Client: The target is PBS lyase from an unclassified Streptomyces.

Target sequence: MDLPERLPRIVELMGDERLGSVVRTAAAGGLWEEALSVAAAVGGAQRQRIAELTARLDGAELDSLVRVTHTEGLWESLLPLVALLGAADRLAVARLESLRDPQVLAGVVRAVVATGLWGEFLPLVGVLPEESRKVVADAAAALGDTELDALAREVDKQDLWELVLPLVELMAEEGKERIFGLPAFQDQQ

Starting minibinder: NDFLKELSDDYFEVRESLLKSIEKLEKSSKGSGKKKKEKKELSPLKAILVFVNLILITVIYAEFFN

Consultant: All structures and binding outcomes here are computed predictions, not measurements.

Client: Is the binder mutant L7V, V14T, L54V worse at binding than the starting design?

Consultant: Yes, it is predicted to be far worse, so the start remains the running best. Binder Val14 originally rests against target Pro4, Arg6, Leu7 and Ile10, and binder Leu54 against target Val22, Thr25 and Ala26. The mutant cannot be placed reliably. A polar threonine and a shorter valine may weaken both patches, but their effects cannot be separated.

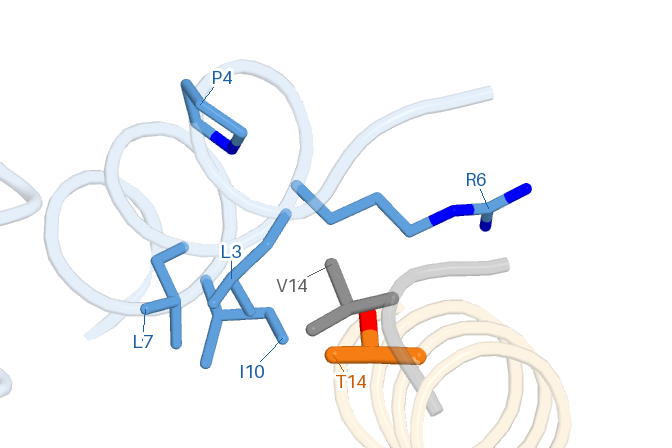
V14T beside target Pro4, Arg6, Leu7 and Ile10, with the old side chain gray, the new one orange and target residues blue. Throughout, dashed lines are the polar contacts of just the one model drawn; some don't hold up in repeat predictions, and the text doesn't count them.

Client: True or false: S28E, A47N and T58V change binding very little.

Consultant: False; predicted binding improves, and all three carry forward. Binder Asn47 keeps alanine's contacts with target Glu33 and Glu34 and adds a hydrogen bond to target Ser37. Binder Val58 touches target Ser21 and Thr25 as well as Val22. Either could contribute, while binder position 28 has no lasting contact before or after.

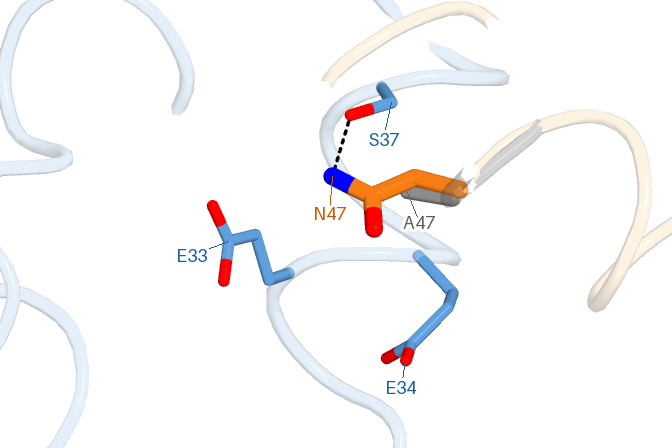
A47N beside target Glu33, Glu34 and Ser37.

Client: Does binding rise after L7I, V14N and K39R?

Consultant: No, it is predicted to fall sharply, leaving no reliable binding arrangement. Binder Leu7 only grazes the target and Lys39 has no stable contact, whereas Val14 sits against target Leu3, Arg6 and Ile10. A polar amide in that largely nonpolar patch is the likeliest problem.

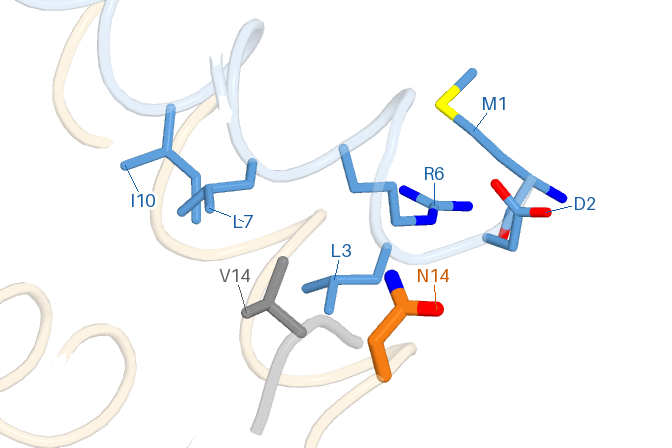
V14N, overlaid on the earlier pose, near target Leu3, Arg6 and Ile10.

Client: Is the N47I, L54K mutant worse than the running best?

Consultant: Yes, far worse in the predictions, with no dependable placement. Isoleucine's side chain cannot replace binder Asn47's hydrogen bond to target Ser37, and lysine brings a charge where binder Leu54 covers target Thr25 and Ala26. Either could be responsible.

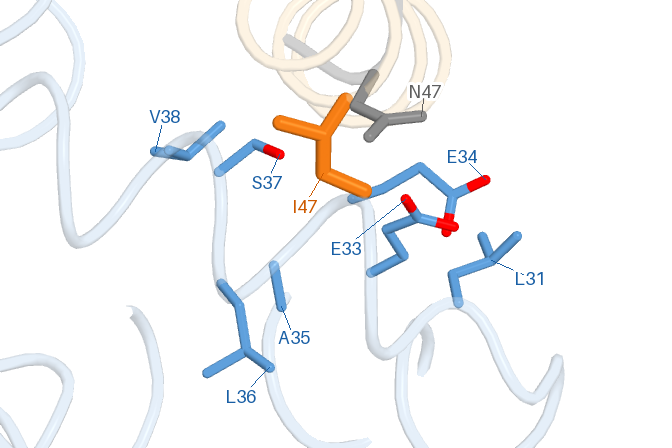
N47I, overlaid on the earlier pose, near target Glu33, Glu34 and Ser37.

Client: True or false: E6V, Y11W and N47E make little difference.

Consultant: False; modelled binding deteriorates greatly, and the docking becomes uncertain. Replacing binder Asn47 with glutamate may cause repulsion from target Glu33 and Glu34. However, binder Glu6 lies against target Leu13 and binder Tyr11 skims target Ile10, so those substitutions could also matter.

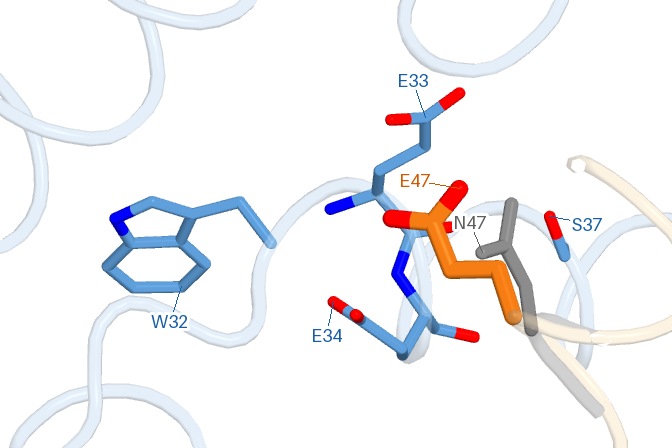
N47E, overlaid on the earlier pose, near target Glu33, Glu34 and Ser37.

Client: Determine whether binding rises after V52Y and L54G.

Consultant: No, computed binding falls steeply, and no convincing complex emerges. Glycine removes the binder side chain covering target Thr25 and Ala26, and tends to destabilize helices. Tyrosine might also crowd the spot where binder Val52 lightly meets target Leu7 and Ile10.

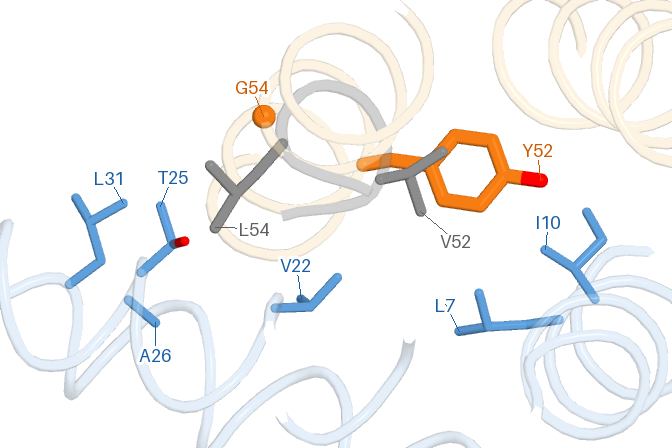
L54G and V52Y near target Leu7, Ile10, Thr25 and Ala26.

Client: Is the D10E, I55M mutant a worse binder?

Consultant: No, it is predicted to be better and becomes the running best. Binder Glu10 retains aspartate's salt bridges to target Arg6 and Arg9 and also reaches target Leu13. Binder Met55 keeps isoleucine's contacts with target Ile10, Met14 and Val22, adding Val11. Greater reach with similar chemistry may explain the gain.

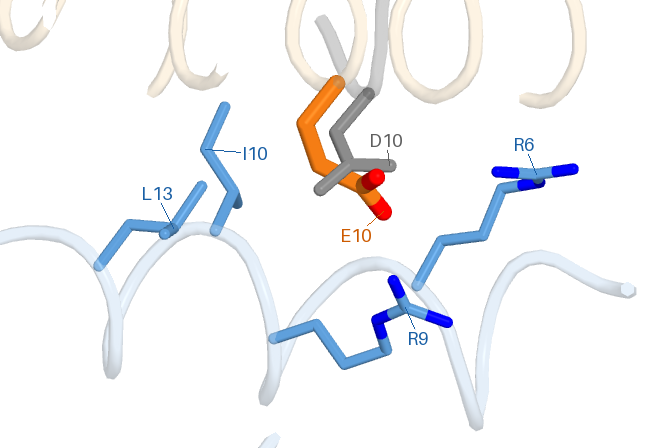
D10E beside target Arg6, Arg9, Ile10 and Leu13.

Client: True or false: F3M, L7I and F51K leave binding much the same.

Consultant: False; predicted binding deteriorates badly, and the mutant's position is unresolved. Binder Phe3 and Leu7 touch target Arg18 and Ile10 respectively, but binder Phe51 nestles among target Val22, Glu34, Ala35 and Val38. Exchanging that ring for a charged lysine is probably costly, even with a glutamate nearby.

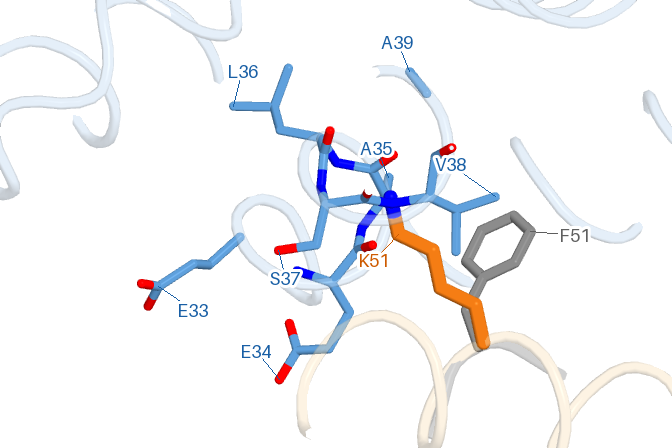
F51K, overlaid on the earlier pose, near target Glu34, Ala35 and Val38.

Client: Does binding rise with E10L, L18I and N47F?

Consultant: No, it is expected to fall. Binder Leu10 still touches target Arg6 and Arg9 but cannot form salt bridges, and binder Phe47 loses the hydrogen bond to target Ser37. Binder position 18 meets target Leu3 either way, so the lost polar interactions are the likelier cause.

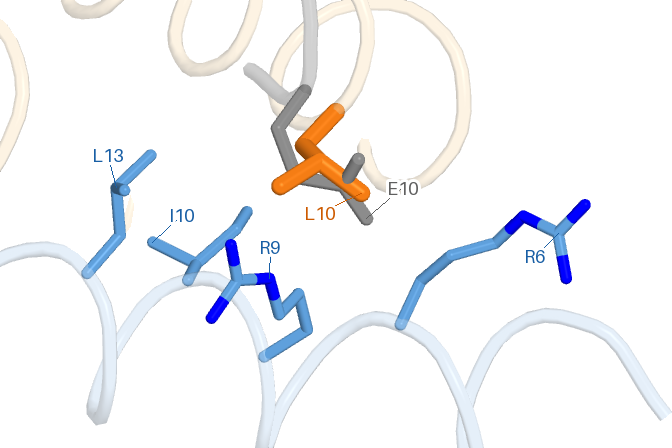
E10L beside target Arg6, Arg9, Ile10 and Leu13.

Client: Is the F3Q, Y11H, E13F mutant worse than the running best?

Consultant: Yes, it is computed to be far worse. Binder Gln3 loses phenylalanine's contact with target Arg18. Binder Phe13 stays against target Arg6 without glutamate's salt bridge, and binder Glu10 loses its bridge to target Arg9. Closer contact between binder His11 and target Ile10 apparently cannot compensate.

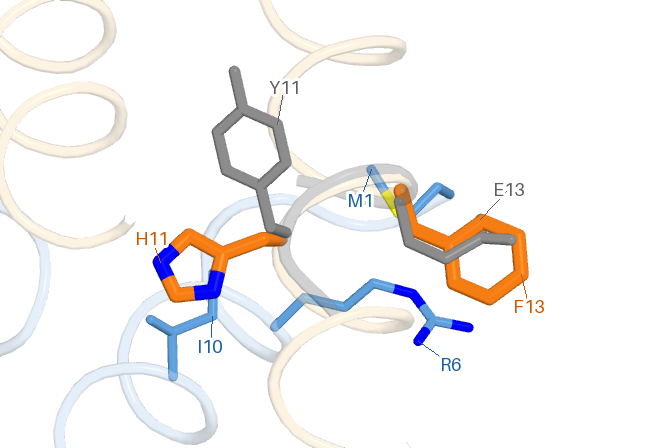
E13F and Y11H near target Met1, Arg6 and Ile10.

Client: True or false: L7I with E10D changes binding very little.

Consultant: False; modelled binding deteriorates greatly. Binder Asp10 keeps both salt bridges but no longer reaches target Leu13, while binder Ile7 keeps target Ile10 and gains Met14. These modest shifts do not explain so large a drop.

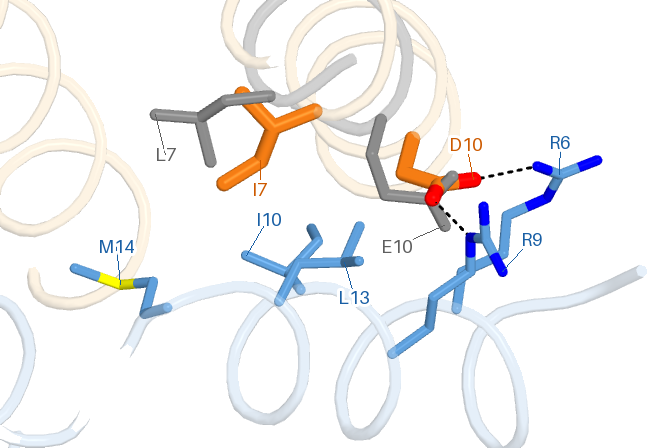
E10D and L7I near target Arg6, Arg9, Ile10, Leu13 and Met14.

Client: Determine whether binding rises after V14N, I48F and F51M.

Consultant: No, predicted binding falls a long way, without a trustworthy fit. Binder Val14 normally meets target Arg6 and Ile10, binder Ile48 meets target Leu7, Ser37 and Val38, and binder Phe51 also leans on that valine. Added polarity at 14, bulk at 48 or the lost ring at 51 could each spoil the packing.

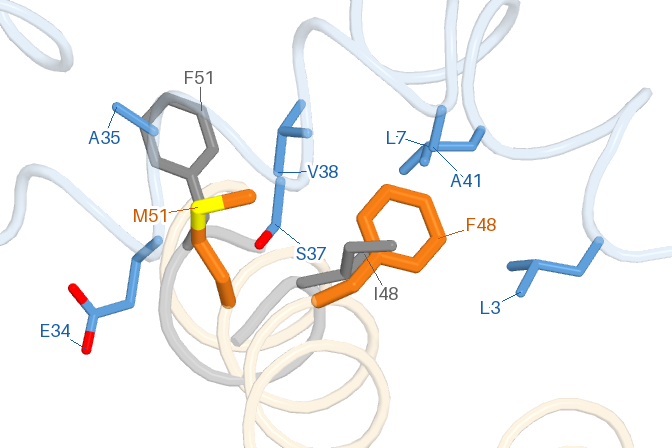
F51M and I48F, overlaid on the earlier pose, near target Leu7, Glu34, Ser37 and Val38.

Client: Is the F3W, L7Y, V58M mutant worse at binding?

Consultant: No, it is predicted to be about equivalent, and the running best stays. Binder Trp3 adds a hydrogen bond to target Leu13's backbone, and binder Tyr7 extends beyond target Ile10 to Leu13 and Met14. Binder Met58 loses target Thr25, however, and binder Val59 loses target Met14. The gains and losses may cancel.

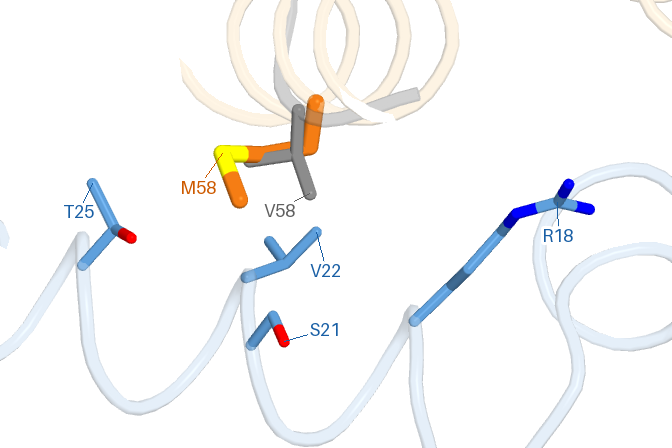
V58M beside target Arg18, Ser21, Val22 and Thr25.

Client: True or false: S17L and L18M have little effect.

Consultant: False; computed binding deteriorates. Binder Leu17 reaches target Asp2 and Arg6 as well as Leu3, which serine already touches, and binder position 18 stays on target Leu3. The contacts offer no clear reason for the decline.

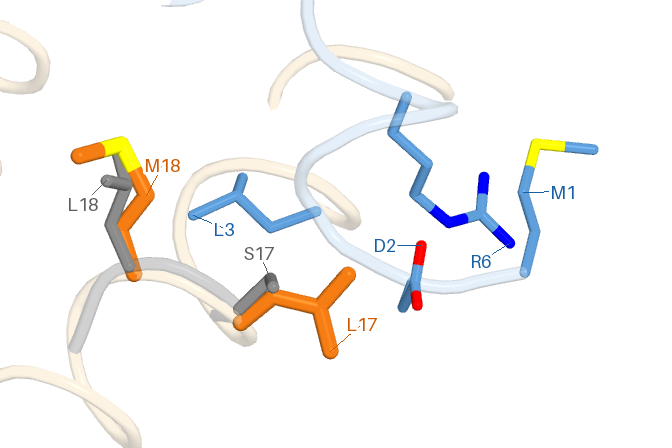
S17L and L18M near target Asp2, Leu3 and Arg6.

Client: Does binding rise after L7F, S17L and S43R?

Consultant: Yes, it rises in the predictions, and all three are kept. Binder Phe7 covers target Met14 as well as Ile10, and binder Leu17 again spans target Asp2, Leu3 and Arg6. Binder Arg43 forms a salt bridge with target Glu33, which serine only brushes. Extra packing and charge pairing plausibly help, but no substitution is isolated, and S17L also appears in a losing mutant.

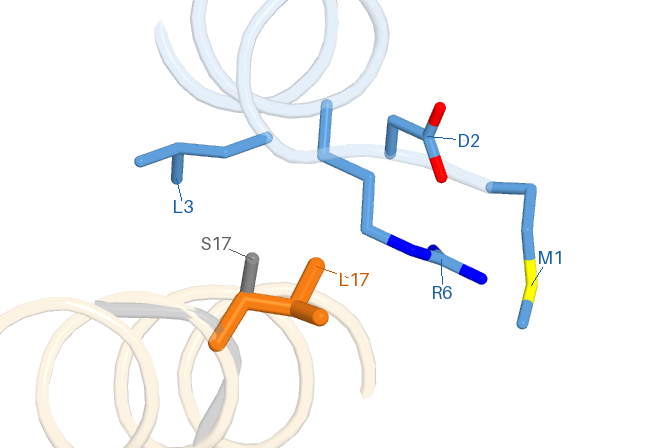
S17L beside target Asp2, Leu3 and Arg6.

Client: Which design is best overall?

Consultant: The one carrying L7F, D10E, S17L, S28E, S43R, A47N, I55M and T58V, which is predicted to bind far better than the start.

Its sequence: NDFLKEFSDEYFEVRELLLKSIEKLEKESKGSGKKKKEKKELRPLKNILVFVNLMLIVVIYAEFFN

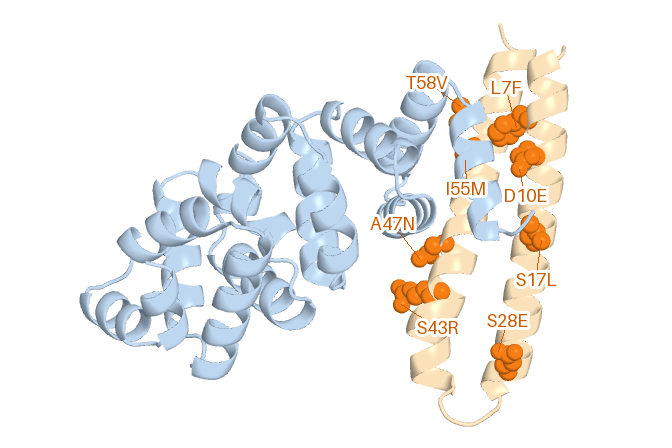
The whole final complex, with the target pale blue, the binder pale orange and side chains that differ from the start as orange spheres.

Client: What does this target want from a binder?

Consultant: The predictions favor two helices presenting a nonpolar core. On the binder's second helix, Ile48, aromatic Phe51, Leu54, Met55 and Val58 cover a target surface that includes Leu7, Ile10, Met14, Val22, Ala26 and Val38. On its first, Phe7 and Val14 meet target Ile10, while binder Leu17 and Leu18 meet target Leu3.

Around that core, they favor matched polar groups: binder Glu10 for target Arg6 and Arg9, binder Glu13 beside target Arg6, binder Arg43 for target Glu33, and neutral binder Asn47 hydrogen bonding to target Glu33 and Ser37. Target Arg18 takes both a salt bridge from binder Glu63 and packing from binder Phe3.

They disfavor mutants that put polar or charged side chains at binder positions 14, 51 or 54, shrink Leu54, remove the acids at 10 or 13, or make Asn47 acidic or bulky and nonpolar. Because substitutions come in groups, each preference is an inference, and extra contacts alone do not guarantee better predicted binding.